Interviewer: What is the target?

Designer: A quercetin dioxygenase-like cupin family protein, possibly just one domain of it. The binder is a nanobody.

Interviewer: Here are the sequences, each numbered sequentially.

Target: MRRLLITTAVYAAFLLPAQAAETPLAAKSAKVTVVFDQALPNVPGKSMKGVLVEYGPGGFTPAHTHAHSAFIYATVLEGAIRSQVNDGPAKVYQKGENFSEKPGDRHAVSSNASDTEPAKLLAVFVVDTADTELTTLIK

Starting nanobody: QVQLQESGGGLVQAGGSLRLSCAVSGIDFTMVTAYWYRQAPGKQRELVAIIFFGGGTNYADSAKGRFTISRDNTKNTVYLQMDNLKPEDTAVYYCNAAYQLRGYWGQGTQVTVSS

Predicted structure:
């Protein structure tokens, strides 16, 4: 429908180099921080990872899968999150609500449900300690 | 942008020691969980040791008591001290830096332990 915008402002002397990065895209992307990472001493071979996902207004995470071993518990810390796992219904989760993803699940939609307010999600992974690649974008 | 530079491999006699280094750039190293893996010819790559960004270490059974993983956040570098080396430790050793849900691999460094 609408063409990908190639902004004329993109490459003047005051512009960012080579389309490597731009503020509107970064503001709409999730900021992802791993805030906890430890082996589970009571579950051999498994680790727990705490992942904080921060969305600005209108922000989103591209569709992705997680490591094959990953079970994920996610809870909304601030604002509201729209989430769709596999082909299930997209749902909006409010602060204090949660959802989960099983090994092999596809996270089709993950976004801030608001165009005006920020949102935060804490995702807690239980995953094989040897898995270093936790997400893969769906092409 | 993200670069891992491994060094310290080589040829050593059984019973000897080597120290591997992995310099990491292009990411916030203080938030990296670092791994050492190894792969012997004809074998699957196997985990050797882990050092978590939040503290703590984990070792494969084959490495316990002989190998020590450590880090220097001022040099953005992870180390693997390998003592009492055995011919069975001969492999290519790989560094992996886990950061923000992605794992980044080094090119590997050869360790050869002669009897």
């Amino acid at each position: 429908m609408r063409r990908l915008l190639i902004t004329t402002a993109v490459y003047a002397a005051f512009l960012l180099p080579a389309q490597a990065a731009e503020t509107p895209l970064a503001a709409k992307s999730a900021k992802v921080t791993v805030v906890f990472d430890q082996a589970l001493p009571n579950v051999p071979g498994k680790s727990m990872k705490g992942v904080l996902v921060e969305y600005g207004p209108g922000g989103f995470t591209p569709a992705h899968t997680h490591a094959h071993s990953a079970f994920i518990y996610a809870t909304v810390l601030e604002g509201a999150i729209r989430s769709q796992v596999n082909d299930g219904p997209a749902k909006v989760y409010q602060k204090g609500e949660n959802f989960s993803e099983k090994p092999g699940d596809r996270h089709a939609v993950s976004s801030n449900a608001s165009d005006t307010e920020p949102a935060k999600l804490l995702a807690v992974f239980v995953v094989d300690t040897a898995d270093t690649e936790l997400t893969t974008l769906i092409k | 942008q993200v670069q891992l530079q491994e060094s310290g491999g080589g040829l050593v006699q059984a019973g000897g020691s080597l120290r591997l280094s992995c310099a990491v750039s292009g990411i916030d190293f203080t938030m990296v969980t670092a791994y050492w893996y190894r792969q012997a010819p004809g074998k699957q790559r196997e985990l050797v040791a882990i050092i978590f960004f939040g503290g703590g270490t984990n070792y494969a059974d084959s490495a316990k008591g002989r190998f020590t993983i450590s880090r220097d956040n001022t040099k953005n570098t992870v180390y693997l001290q390998m003592d009492n080396l055995k011919p069975e430790d001969t492999a290519v050793y790989y560094c992996n830096a886990a950061y923000q849900l992605r794992g980044y691999w080094g090119q590997g460094t050869q360790v050869t332990v002669s009897s």

Where is the site?

Designer: It spans the target's strand from Val32 to Ala39, neighboring strand residues including Lys49 and Val51, and the stretch from Thr129 to Thr135, mostly loop. All structures, and all verdicts on whether a change helps binding, are computed rather than measured.

Interviewer: What does I50V+F52N+F53N do in CDR2?

Designer: Predicted binding is greatly reduced. The binder's Ile50 rests against target Thr129, while Phe52 and Phe53 cover the target strand between Val34 and Ala39. The variant has no reliable placement, perhaps because smaller, mostly polar replacements cannot provide that cover.

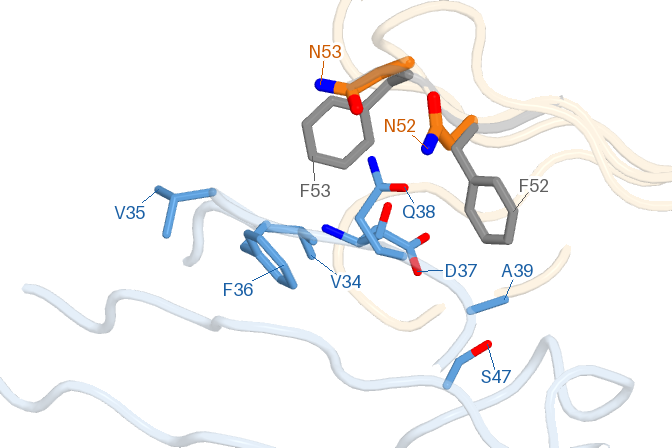
F52N+F53N overlaid on the parent pose near target Val34 to Ala39, with old side chains gray, new ones orange and target residues blue. Dashes in these pictures mark polar contacts in a single prediction; only those that persist from model to model count as bonds in the text.

Interviewer: And A98Q, in CDR3?

Designer: It is predicted to be helpful. Ala98 only grazes target Thr132. Glutamine hydrogen-bonds to the target's Lys49 and the backbone of Asp131 and Thr132, and lies against Leu134. Its reach and polar tip apparently outweigh a lost hydrogen bond from binder Asn96 to Thr132. This variant becomes the parent sequence.

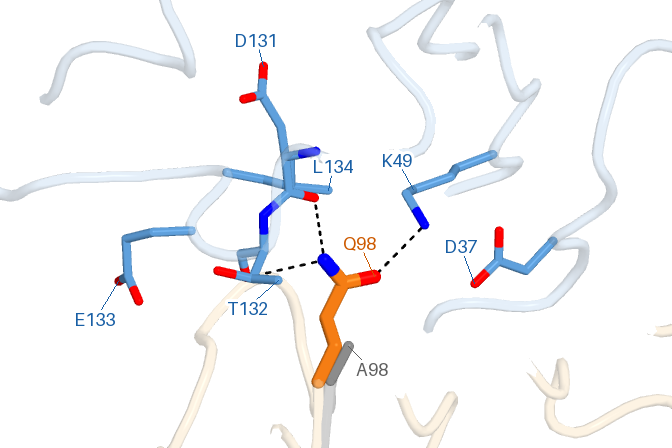
A98Q with target Lys49, Asp131, Thr132 and Leu134.

Interviewer: What about Q98S?

Designer: Predicted binding is reduced. Serine merely brushes target Thr132, giving up glutamine's contacts. Binder Asn96 regains its hydrogen bond, but Tyr35 loses one to the target's Thr129 backbone. Polarity without length seems insufficient, and Gln98 stays.

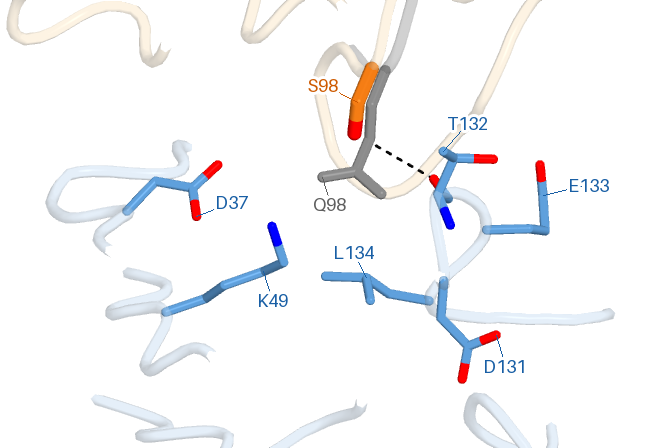
Q98S with target Lys49, Thr132 and Leu134.

Interviewer: How does Q100I+R102D fare in the same loop?

Designer: It is predicted to be very harmful, with no dependable pose. Isoleucine cannot reproduce the side-chain hydrogen bond from Gln100 to the target's Val32 backbone. Arg102 only skims target Thr132 and Glu133 in this parent, but aspartate could repel that glutamate. Either change may be responsible.

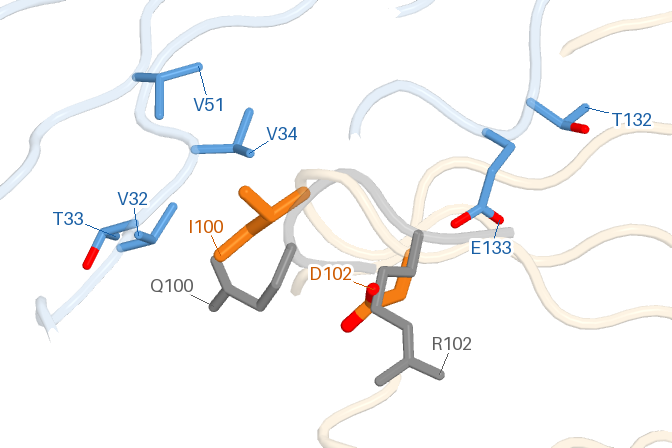
Q100I+R102D overlaid on the parent pose near target Val32 and Glu133.

Interviewer: What happens with M31Q+G56N, in CDR1 and CDR2?

Designer: Predicted binding is improved, and both changes join the parent sequence. Met31 grazes target Val34, and Gln31 grazes Thr33 as well. Gly56 has no lasting contact, whereas Asn56 just reaches target Gln38. Binder Leu101 meanwhile loses its packing against target Thr135. These faint contacts don't explain the gain.

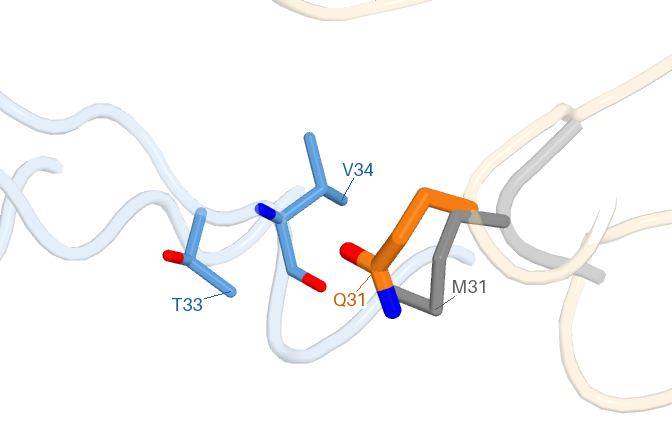
M31Q with target Thr33 and Val34.

Interviewer: And F52L, in CDR2?

Designer: That change is predicted to be harmful. Phenylalanine lies across target Asp37, Gln38 and Ala39, while leucine meets Val35 and Phe36 in a different binding pose. Leucine is also hydrophobic, so the flat ring's shape may be what holds the nanobody in position. Phe52 remains.

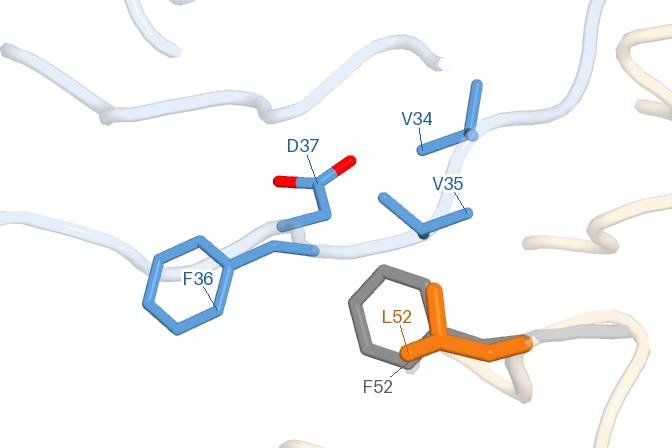
F52L near target Val34 to Asp37, with the old binder laid onto the new pose.

Interviewer: What about T33I+N56F+Y99W, across the CDRs?

Designer: Predicted binding falls steeply, and the placement becomes uncertain. The binder's Thr33 hydrogen-bonds to target Asp37, which isoleucine cannot do. Asn56 has only a faint contact with target Gln38, and Tyr99 no steady one. Losing the hydroxyl is a plausible cause, though the larger rings could also interfere.

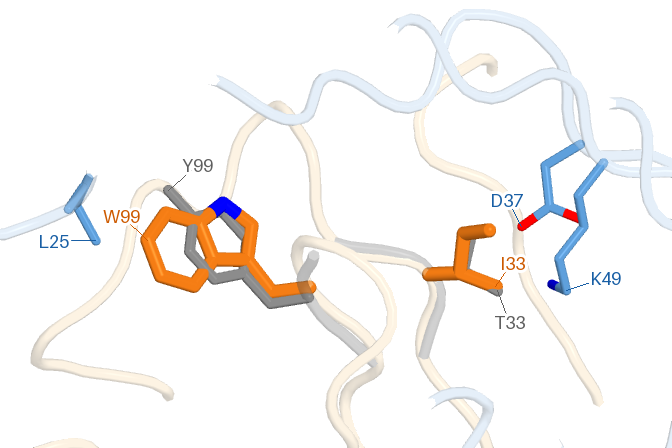
T33I+Y99W overlaid on the parent pose near target Leu25, Asp37 and Lys49.

Interviewer: How does I50S+L101V do, in CDR2 and CDR3?

Designer: It is predicted to be severely harmful, yielding no trustworthy pose. In the parent, Leu101 nestles among the target's Val32, Val51, Phe125 and Leu134, with backbone hydrogen bonds to Leu134 and Thr135. Valine may be too short for this hydrophobic patch, while serine strips away the bulk Ile50 sets against target Thr129.

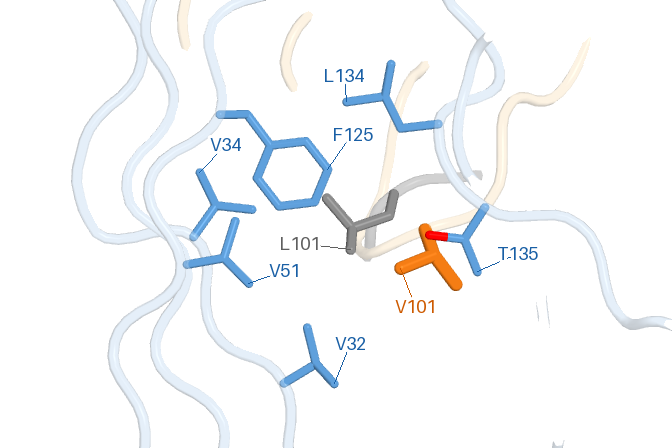
L101V overlaid on the parent pose near target Val32, Val51, Phe125 and Leu134.

Interviewer: And N96G+Y99E+R102S, all in CDR3?

Designer: Predicted binding is sharply reduced, with no convincing arrangement. Glycine removes the side chain Asn96 rests on target Thr132, and serine cannot keep the salt bridge Arg102 makes with target Glu133 in this parent. Tyr99 has no stable contact to lose, although glutamate adds negative charge near an acidic site. Their effects cannot be separated.

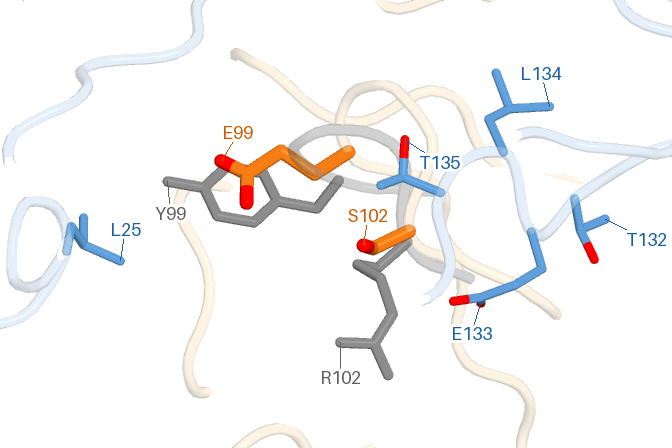
R102S+Y99E overlaid on the parent pose near target Leu25, Thr132 and Glu133.

Interviewer: What does Q98L+R102G do in that loop?

Designer: The pair is predicted to be very harmful, leaving the pose unresolved. Leucine lacks the amide that links Gln98 to target Lys49 and the nearby backbone. Glycine removes the salt bridge to target Glu133 and may loosen the loop.

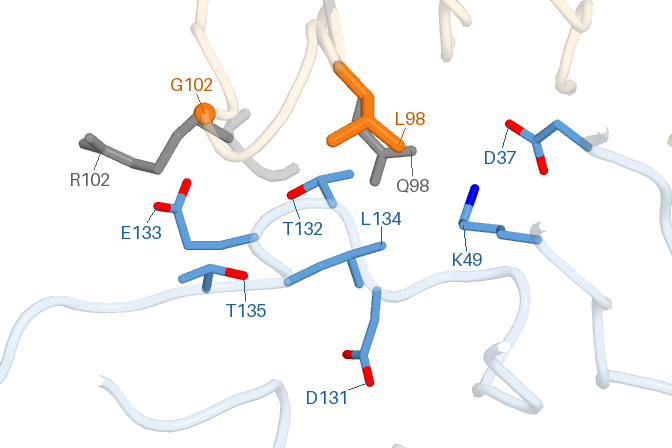
Q98L+R102G overlaid on the parent pose near target Lys49, Thr132 and Glu133.

Interviewer: What about I50Q+N58Y+L101R?

Designer: Predicted binding is much reduced, and no credible complex emerges. Arginine would push a charge into the hydrophobic patch Leu101 occupies, which is probably costly. However, Ile50 also turns polar beside target Thr129, and Asn58, which lightly touches target Ala39 and Thr129, grows bulkier.

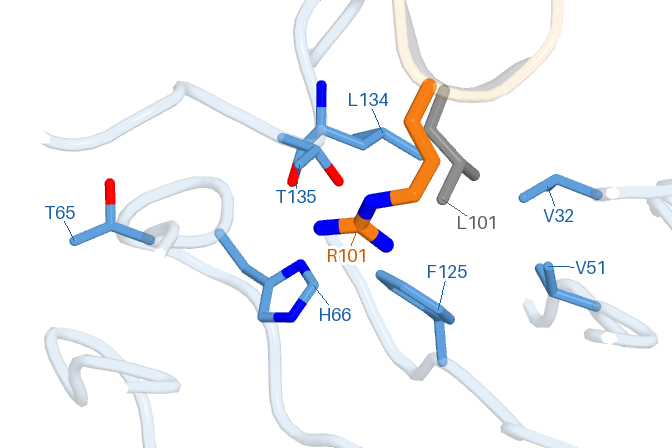
L101R overlaid on the parent pose near target Val32, Val51, Phe125 and Leu134.

Interviewer: And Y99H, in CDR3?

Designer: It is predicted to be harmless, with essentially no gain or loss. Neither ring makes a lasting contact with the target, which likely explains the tolerance. The parent sequence keeps tyrosine.

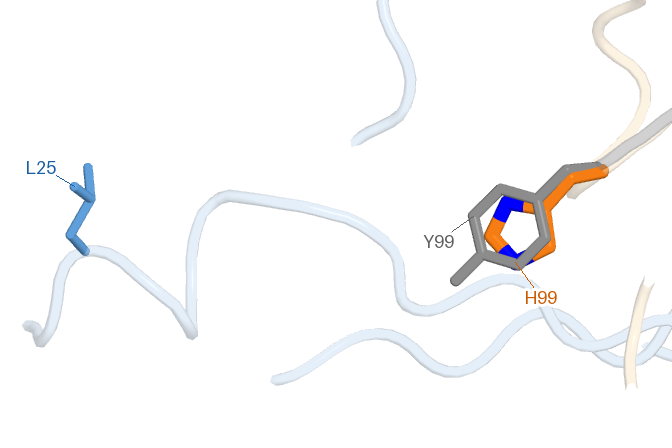
Y99H with target Leu25.

Interviewer: How does F53L+N96F fare, in CDR2 and CDR3?

Designer: Predicted binding drops heavily, without a reliable pose. Phe53 spreads over the target strand from Val34 to Asp37, and leucine may cover it less well. Phenylalanine also replaces the small, polar Asn96 against target Thr132, so neither change can be blamed alone.

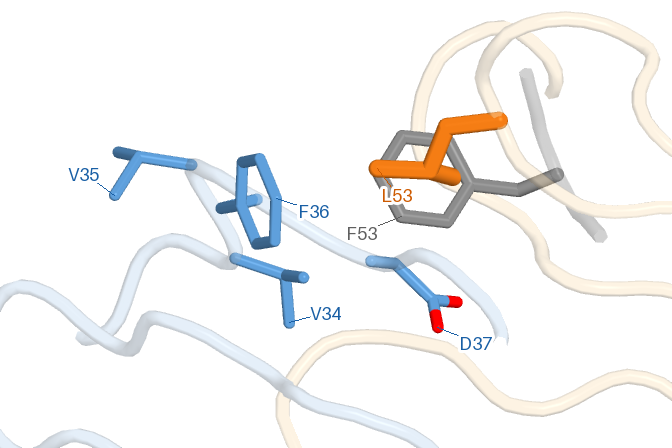
F53L with target Val34, Val35, Phe36 and Asp37.

Interviewer: What happens with T33S+N96Y+G103S, in CDR1 and CDR3?

Designer: The combination is predicted to be helpful and becomes the parent sequence. The binder's Ser33 preserves the hydrogen bond to target Asp37. Tyr96 lies against target Thr132, as asparagine does, and adds a hydrogen bond to its backbone. Ser103 bonds to that backbone too, replacing glycine's backbone-mediated links to Thr132 and Glu133.

Elsewhere, binder Asn56 gains a hydrogen bond to target Gln38, and Gln100 meets target Thr33 and bonds to the Val34 backbone. Binder Tyr35 loses contacts with target Asp131 and Thr132, and Leu47 with Ala130. The new hydroxyls may suit the target loop's exposed backbone, but no single change can take the credit.

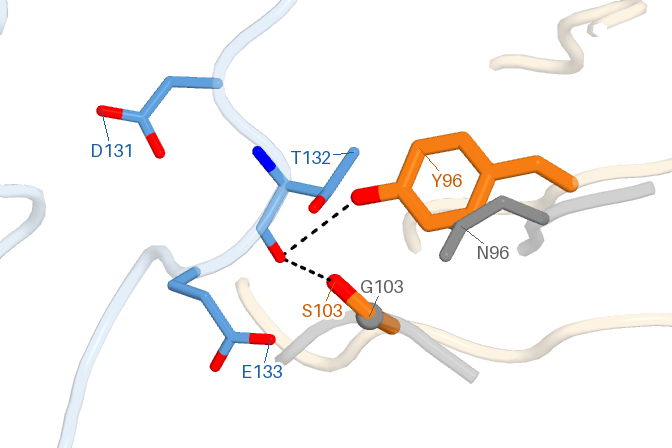
N96Y+G103S with target Asp131, Thr132 and Glu133.

Interviewer: And F52L+L101A, in CDR2 and CDR3?

Designer: Predicted binding is drastically reduced, and the placement is doubtful. Phe52's ring leaves target Asp37 to Ala39, a change already unfavorable alone. Alanine probably compounds this by leaving a gap where Leu101 meets target Val32, Val34, Val51 and Leu134.

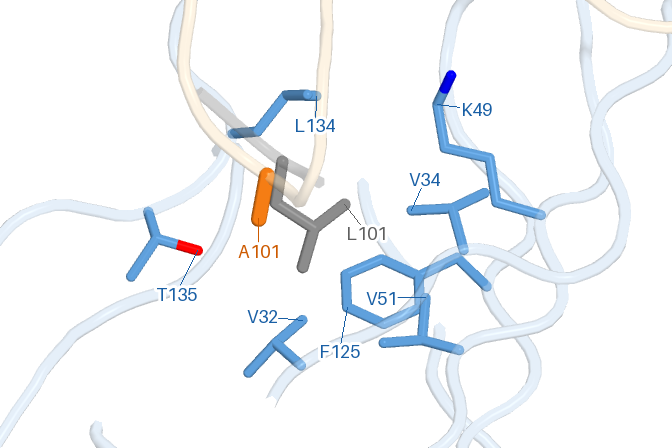
L101A overlaid on the parent pose near target Val32, Val34, Val51 and Leu134.

Interviewer: Which design comes out best overall?

Designer: The one carrying M31Q+T33S+G56N+N96Y+A98Q+G103S. Its predicted binding is greatly improved over the start, though confidence in its interface is only moderate.

Final nanobody: QVQLQESGGGLVQAGGSLRLSCAVSGIDFTQVSAYWYRQAPGKQRELVAIIFFGGNTNYADSAKGRFTISRDNTKNTVYLQMDNLKPEDTAVYYCYAQYQLRSYWGQGTQVTVSS

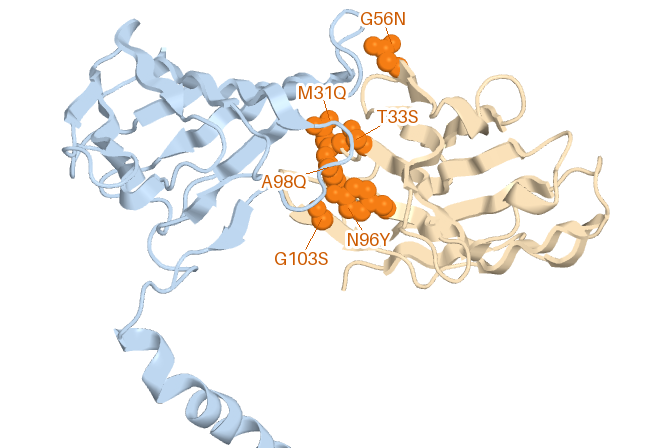
The final complex, with the target pale blue, the binder pale orange and side chains that differ from the start as orange spheres.

Interviewer: What does this target want from a binder?

Designer: The predictions favor aromatic rings at binder positions 52 and 53, over the target's Val34 to Ala39 strand, and a long polar glutamine at 98, reaching target Lys49. They also favor Leu101 in the hydrophobic patch, Ile50 against target Thr129, a small hydroxyl at 33 for target Asp37, and Tyr96 with Ser103 at the target's Thr132 backbone. Only positions 52 and 98 among these have support from single changes.

Binder position 99 tolerates histidine. The predictions argue against shortening Gln98 or replacing Phe52 with leucine and, less certainly, against shrinking or charging Leu101, losing the ring at 53, or placing an acidic side chain beside target Glu133.